Researcher: The target is the peroxide stress protein YaaA from Acinetobacter baumannii, represented by this sequence: YSSNMYGDEIYLCNKADEYYKSVNEKKIKAEIVKPVFLDQKNGKYKVISFYAKKARGLMARFIIENQLNKAEDIKAFNTEGYYFDADNSSAKELVFKRDEQ

The binder is a nanobody that starts as: EVQLVESGGGLVQAGGSLRLSCAASGSISSISILRWYRQAPGKQRELVASIPPSGNTYYVDSVKGRFTISRDNAENTLYLQMNSLKPEDTAVYYCWDNSGGRGNGGYWGQGTQVTVSS

In silico complex, binder last:
Amino acid sequence: YSSNMYGDEIYLCNKADEYYKSVNEKKIKAEIVKPVFLDQKNGKYKVISFYAKKARGLMARFIIENQLNKAEDIKAFNTEGYYFDADNSSAKELVFKRDEQ
Amino acid sequence: EVQLVESGGGLVQAGGSLRLSCAASGSISSISILRWYRQAPGKQRELVASIPPSGNTYYVDSVKGRFTISRDNAENTLYLQMNSLKPEDTAVYYCWDNSGGRGNGGYWGQGTQVTVSS
Repeated sequence: YSSNMYGDEIYLCNKADEYYKSVNEKKIKAEIVKPVFLDQKNGKYKVISFYAKKARGLMARFIIENQLNKAEDIKAFNTEGYYFDADNSSAKELVFKRDEQ
Repeated sequence: EVQLVESGGGLVQAGGSLRLSCAASGSISSISILRWYRQAPGKQRELVASIPPSGNTYYVDSVKGRFTISRDNAENTLYLQMNSLKPEDTAVYYCWDNSGGRGNGGYWGQGTQVTVSS
């Protein structure tokens, strides 16, 4: 795999770096990002555990299907109505929002 | 909302080159993934090339070394340079924009015909 989910963090690495992966992630040349998924309920955006768990799965699929290995590219994620929230994101924490239907 | 219009298709002899353009009516988001697809007669639409915001391009094996995808976000344009064309490259070529962090499913162009004669 060019990426893996460990809890709420994503490890992004190219194919060449997979040979060096180990149980010690600090030895891997990987970009580590934390996606945060917020769903709107009663006019407020918040983490809803059930939806966030599903969204992490959708993100993992998106990364694999598009062969993404950079955090910059993950900002394109828009599965099931999620969209990137640049104002509340950082280099290591990428916030995605979904509006209430 | 983005409307996509392909151009640059045509008839070309094997070994020749074409440059396809895909013009967007609105801004192409800087975080969009952009793609070229093609569909030959009687076949399903297939991915040709993909360019994400980072510029780490992807190509199907059949076009590697011959085709180059590029993007100009300031001009709202996606390009496909096609060199060393073969008859099996004959297809309708479509551009696609994933809508960069908005919507589901993205936007499709209407297609441009490429015909490669032997």

Where do they meet?

Modeller: All structures and outcomes here come from a structural model, so they are plausible predictions that no measurement has confirmed. The site spans helices and loops from target Phe62 to Phe84. The binder's CDR1 loop covers hydrophobic residues, including Phe62 and Phe84, CDR2 sits around target Asp73, and CDR3 runs past target Asn78. Numbering is sequential along each chain, with no antibody scheme. Each step modifies the template, the best design so far.

Researcher: The first step changes binder Ser54 to His and Asn104 to Trp. Ser54 rests against target Lys70 and hydrogen-bonds to Asp73 through side chain and backbone, while Asn104 grazes target Asn78, Thr79 and Glu80. What happens?

Modeller: Predicted affinity falls sharply, and the binder cannot be placed reliably. Histidine may be too large for serine's place beside Asp73, though the tryptophan could also be responsible.

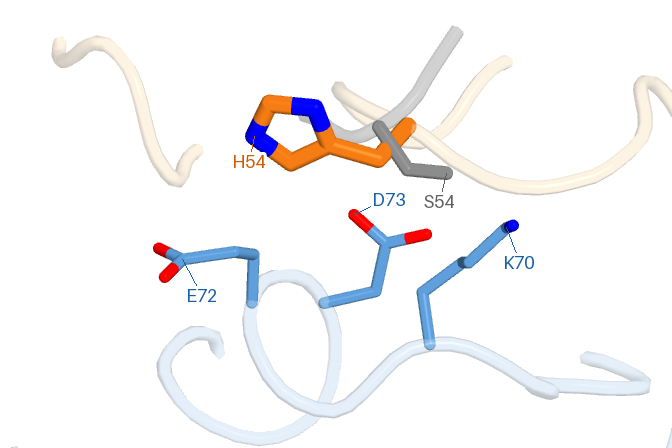
Binder Ser54 to His near target Lys70, Glu72 and Asp73, with the old side chain gray, the new one orange and target residues blue. These views use one predicted model apiece and draw its polar contacts as dashes; the text follows the consensus of the predictions, so the two can differ.

Researcher: What about Asn56 to Leu with Gly100 to Val? Asn56 hydrogen-bonds to target Asn69, and Gly100 brushes target Ala76 and Asn78.

Modeller: That ranks far worse, with no dependable pose. Leucine's side chain cannot hydrogen-bond, and branched valine may restrict CDR3, so either could be the cause.

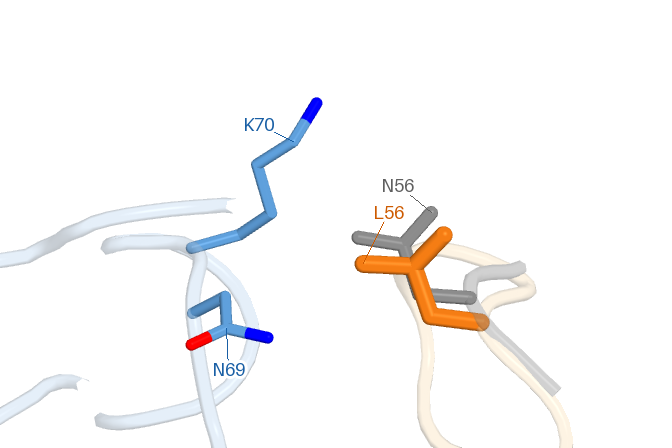
Binder Asn56 to Leu beside target Asn69 and Lys70.

Researcher: Next come Asn98 to Leu and Gly101 to Met. Asn98 hydrogen-bonds to the backbone of target Ala76, and its own backbone bonds to Asn78. Gly101 skims target Lys75, Asn78, Tyr83 and Phe84.

Modeller: The pair is predicted to diminish binding. Leu98 lies against target Phe62, Ala76 and Asn78 and keeps its backbone bond, but loses the bond to Ala76. Met101 only grazes Asn78. The added packing may not repay the lost bond or glycine's flexibility.

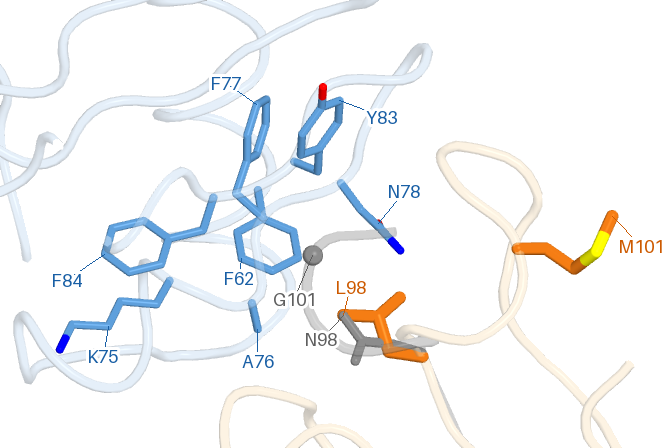
Binder Asn98 to Leu and Gly101 to Met, with target residues including Phe62, Ala76, Asn78 and Phe84.

Researcher: And Ile31 to Met with Asn104 to His? Ile31 sits against target Lys75 and Phe84, while Asn104 is at the fringe near Asn78.

Modeller: It ranks worse. Met31 keeps the same partners and the His104 backbone bonds to target Asn78, but binder Ile33 loses contact with target Leu68. A small shift in CDR1 packing might be the cost.

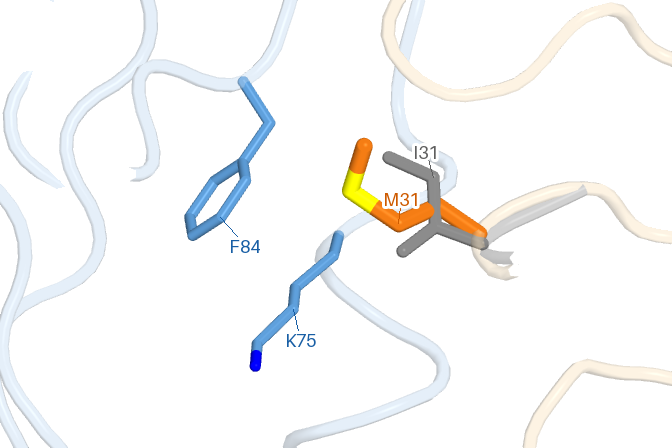
Binder Ile31 to Met beside target Lys75 and Phe84.

Researcher: Binder Ile33 nestles among target Phe62, Asn66, Leu68 and Ala76, and the Arg102 backbone bonds to target Asn78. How do Ile33 to Trp and Arg102 to Met fare?

Modeller: They are predicted to diminish binding greatly, and no trustworthy complex emerges. Tryptophan may overfill this largely hydrophobic patch, although its effect cannot be separated from the methionine's.

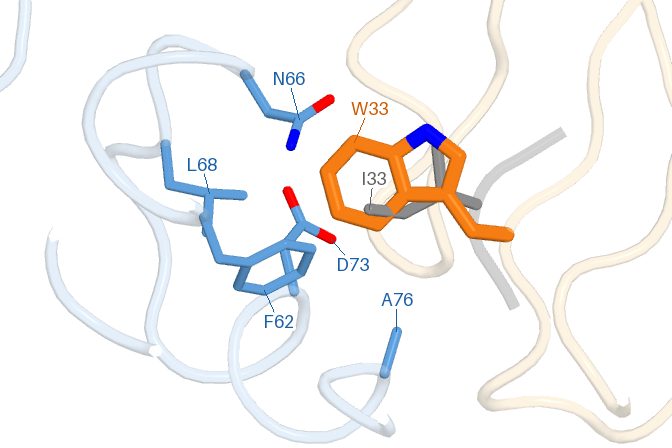
Binder Ile33 to Trp among target Phe62, Asn66, Leu68, Asp73 and Ala76.

Researcher: Suppose the replacement on that patch is Ile33 to Val, along with Gly100 to Glu at the edge of target Ala76 and Asn78.

Modeller: Predicted affinity falls steeply, leaving the pose uncertain. Valine, a carbon smaller, may underfill the patch, or CDR3 may need glycine at position 100.

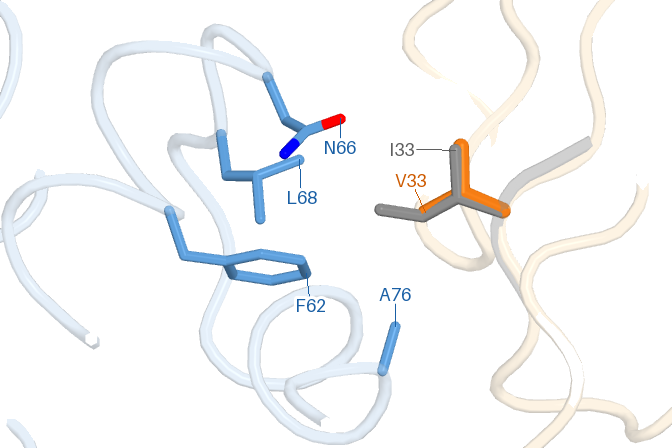
Binder Ile33 to Val, overlaid on the earlier design's pose, with target Phe62, Asn66, Leu68 and Ala76.

Researcher: What of Arg102 to Trp and Gly103 to Thr? The arginine has its backbone bond to target Asn78, which the glycine touches lightly.

Modeller: This step ranks worse. Trp102 has no lasting target contact, and Thr103 stays marginal. Since the lost bond comes from the backbone, the replacements probably alter the loop's path.

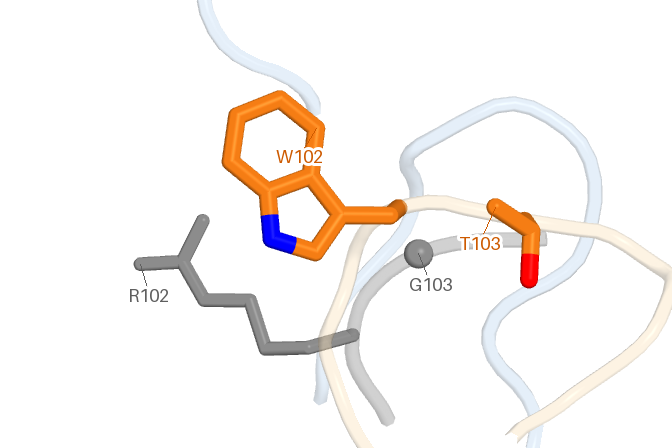
Binder Arg102 to Trp and Gly103 to Thr, with the old binder overlaid on the new pose and no target residue near enough to draw.

Researcher: Then take Gly100 to Gln and Gly101 to Phe. Both glycines make only glancing contacts around target Asn78.

Modeller: Predicted affinity falls. Neither new residue settles against the target. Glycine allows backbone angles that other residues disfavor, so the loop may lose a useful shape and gain nothing in return.

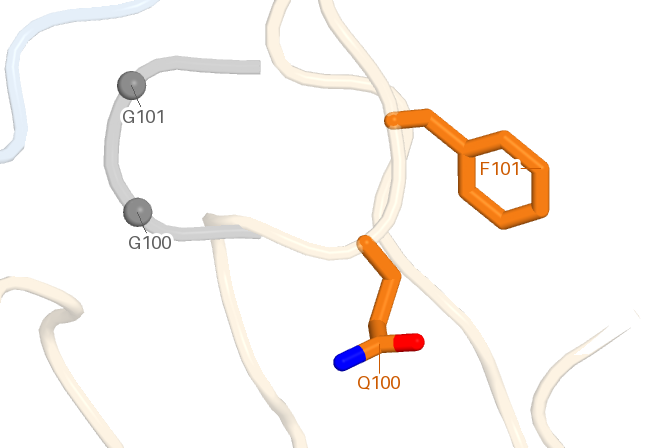
Binder Gly100 to Gln and Gly101 to Phe, with the old binder overlaid on the new pose and no target residue within drawing range.

Researcher: How about Ile33 to Leu, on the patch around target Phe62, with Gly101 to Pro, which lies loosely by target Asn78 and Phe84?

Modeller: It ranks worse, so the starting design remains the template. Leu33 keeps only target Asn66, losing Phe62, Leu68 and Ala76, and Pro101 makes no stable contact. Leucine matches isoleucine in size, so branching may matter here, though proline's rigidity could contribute.

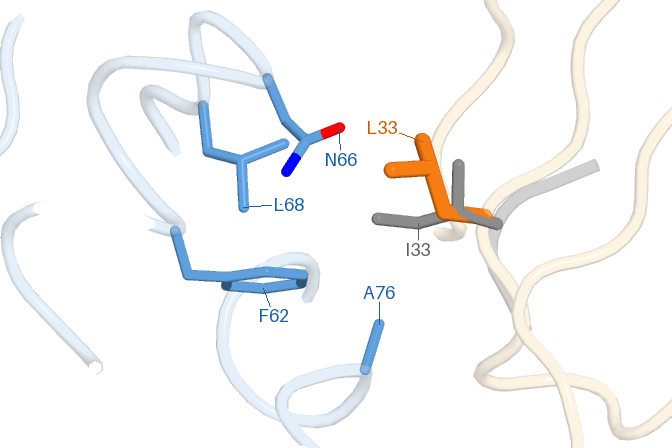
Binder Ile33 to Leu with target Phe62, Asn66, Leu68 and Ala76.

Researcher: In CDR2, Ser54 bonds to target Asp73 and Asn56 to target Asn69. What follows from Ser54 to Arg with Asn56 to Leu?

Modeller: A large fall in predicted affinity, without a credible pose. Arginine could in principle pair with aspartate, but it may be too long for serine's position, and leucine removes a polar group nearby.

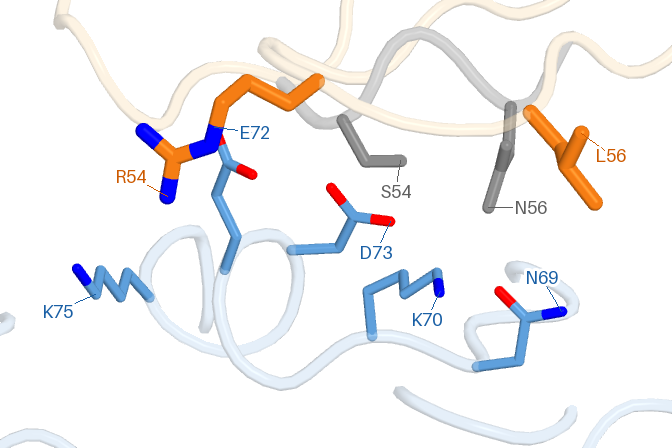
Binder Ser54 to Arg and Asn56 to Leu, overlaid on the earlier design's pose, near target Asn69, Lys70 and Asp73.

Researcher: Next are Ile31 to Leu and Ser99 to Gly. Ile31 leans on target Lys75 and Phe84, and Ser99 hardly reaches target Asn78.

Modeller: Together they are predicted to boost binding, and both enter the template. Leu31 keeps the same partners, while the Gly99 backbone gains a hydrogen bond to Asn78. Glycine may let the loop approach more closely, and leucine may fit better, but neither can take the credit alone.

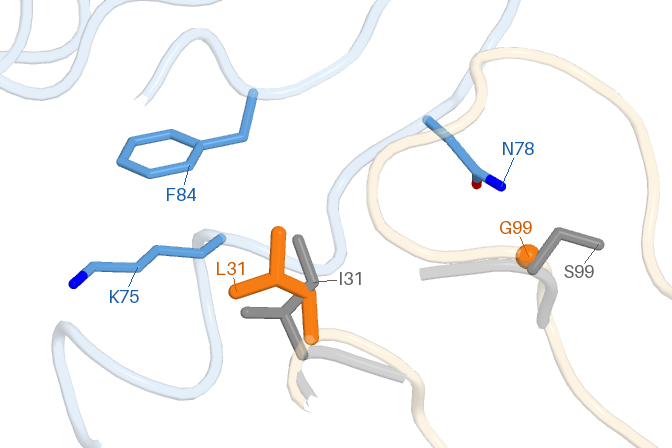
Binder Ile31 to Leu and Ser99 to Gly with target Lys75, Asn78 and Phe84.

Researcher: In this template, Asn56 still bonds to target Asn69, and the Asn104 backbone bonds to target Asn78. What do Asn56 to Ser and Asn104 to Gly do?

Modeller: The design ranks about the same, so neither is kept. Ser56 bonds to target Lys70 instead, and Gly104 retains the backbone bond. This looks like an even trade of polar contacts.

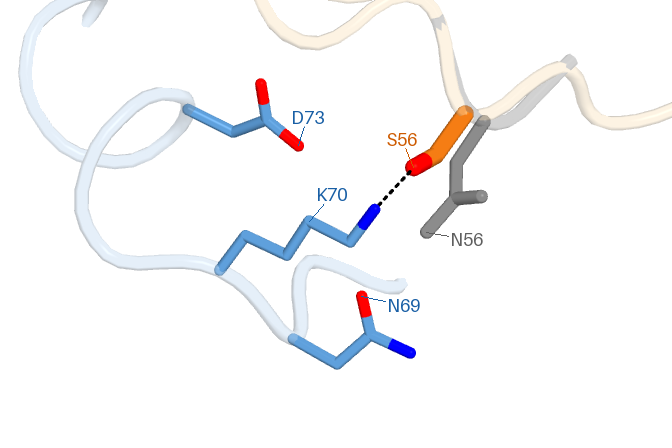
Binder Asn56 to Ser near target Asn69, Lys70 and Asp73.

Researcher: And Ser54 to Tyr with Asn98 to Met? The old side chains bond to target Asp73 and the backbone of Ala76, respectively.

Modeller: That ranks far worse, and the binder's placement becomes unreliable. Both small polar residues give way to larger ones, plausibly disrupting hydrogen bonds in two loops at once.

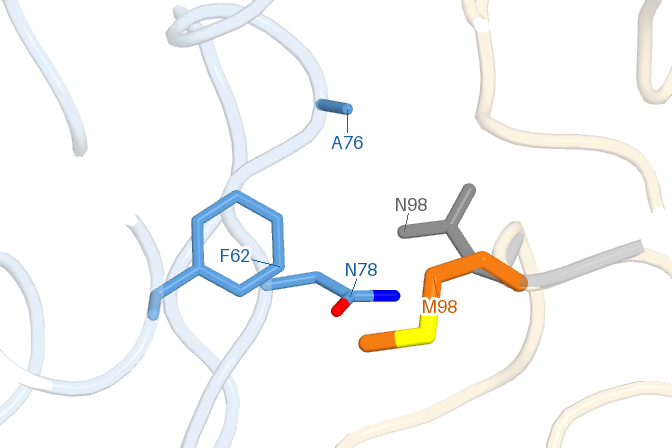
Binder Asn98 to Met, overlaid on the earlier design's pose, with target Phe62, Ala76 and Asn78.

Researcher: Binder Pro52 rests on target Asp73, and Tyr58 now only brushes target Gln67. What about Pro52 to Phe with Tyr58 to Lys?

Modeller: Predicted affinity rises, and this becomes the template. Phe52 reaches target Asn66 and Leu68 as well as Asp73, and Lys58 lies against Gln67. Binder Pro53 gains target Ala76, though Ile33 loses target Asn66 and Ser54 loses target Lys70. The ring probably covers surface that proline cannot, but lysine may share the credit.

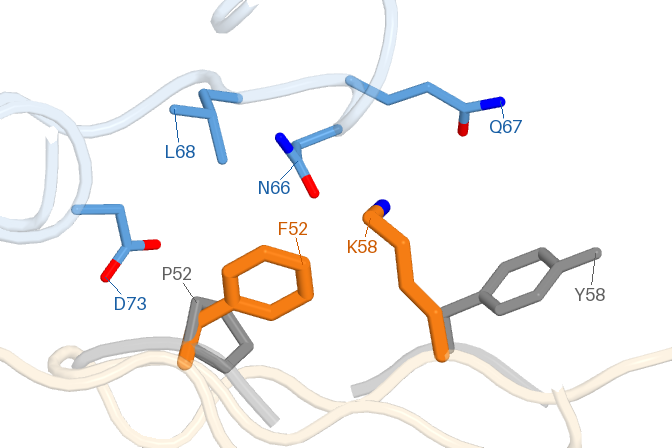
Binder Pro52 to Phe and Tyr58 to Lys with target Asn66, Gln67, Leu68 and Asp73.

Researcher: Now Asn56 merely skirts target Asn69, Lys70 and Asp73, and Gly105 has no regular target partner. How does Asn56 to Ser with Gly105 to Arg compare?

Modeller: Predicted affinity is essentially unchanged, and the template stays. Ser56 bonds to target Lys70, Arg105 finds no partner, and binder Arg102 loses its backbone bond to target Asn78. The gain and loss may cancel.

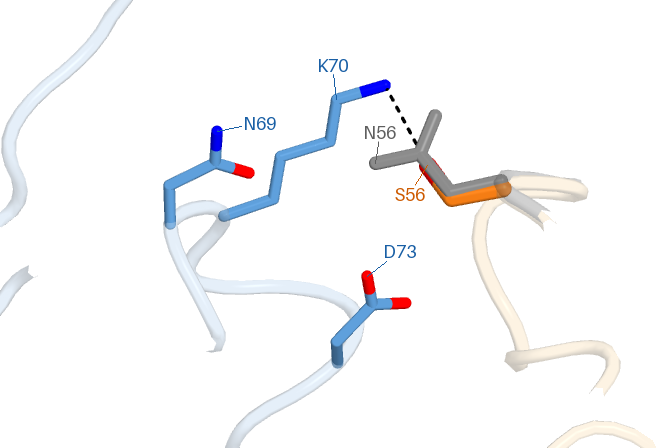
Binder Asn56 to Ser beside target Asn69, Lys70 and Asp73.

Researcher: What if Asn56 to Ser, at that same loose contact, accompanies Asn98 to Gln? Asn98 still bonds to target Ala76 and Asn78.

Modeller: It ranks about level with the template and is not carried forward. Gln98 preserves both bonds, presses against both residues and adds a side-chain bond to Asn78. Ser56 bonds to target Lys70, while binder Arg102 again loses its bond. Glutamine's amide seems able to do asparagine's job.

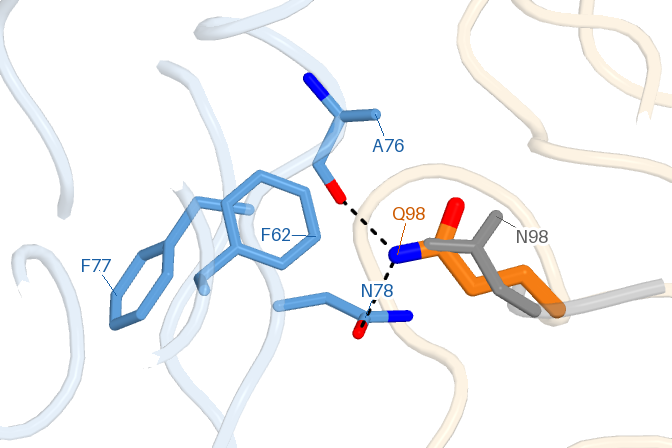
Binder Asn98 to Gln with target Phe62, Ala76, Phe77 and Asn78.

Researcher: Which design is best overall?

Modeller: The one carrying Ile31 to Leu, Pro52 to Phe, Tyr58 to Lys and Ser99 to Gly. It ranks far better than the start, and its interface is predicted with confidence. Its sequence is: EVQLVESGGGLVQAGGSLRLSCAASGSISSLSILRWYRQAPGKQRELVASIFPSGNTKYVDSVKGRFTISRDNAENTLYLQMNSLKPEDTAVYYCWDNGGGRGNGGYWGQGTQVTVSS

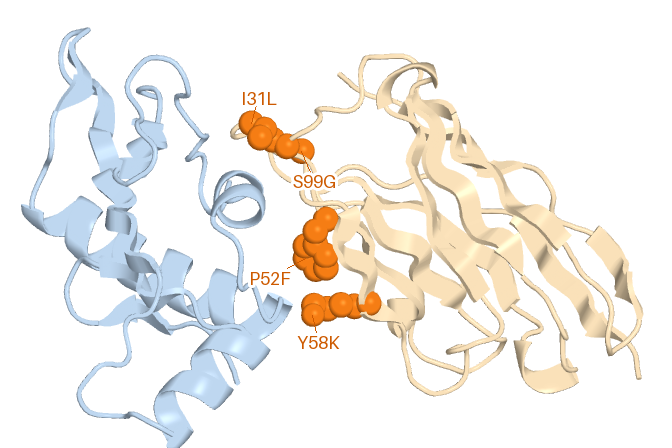
The whole final complex, with the target pale blue, the binder pale orange and side chains that differ from the start as orange spheres.

Researcher: So what does this target want from a binder?

Modeller: The predictions favor fitted hydrophobic side chains: binder Leu31 on target Lys75 and Phe84, Ile33 on target Phe62 and Ala76, and Phe52 across target Asn66, Leu68 and Asp73. Binder Pro53 and Lys58 extend the packing.

They also favor polar anchors: a small serine at binder position 54 for target Asp73, and an amide at 98 for the backbone of target Ala76. Binder Arg35, never varied, bonds to target Asn66. Target Asn78 is held by the backbones of binder Asn98, Gly99 and Arg102, which a glycine-rich CDR3 seems to support. Position 56 accepts asparagine or serine.

The predictions disfavor bulk at binder position 54, hydrophobic replacements at 56 or 98, changes to Ile33, and loss of the glycines at 100, 101 and 103. Because every replacement comes paired with another, these single-position preferences remain inferences.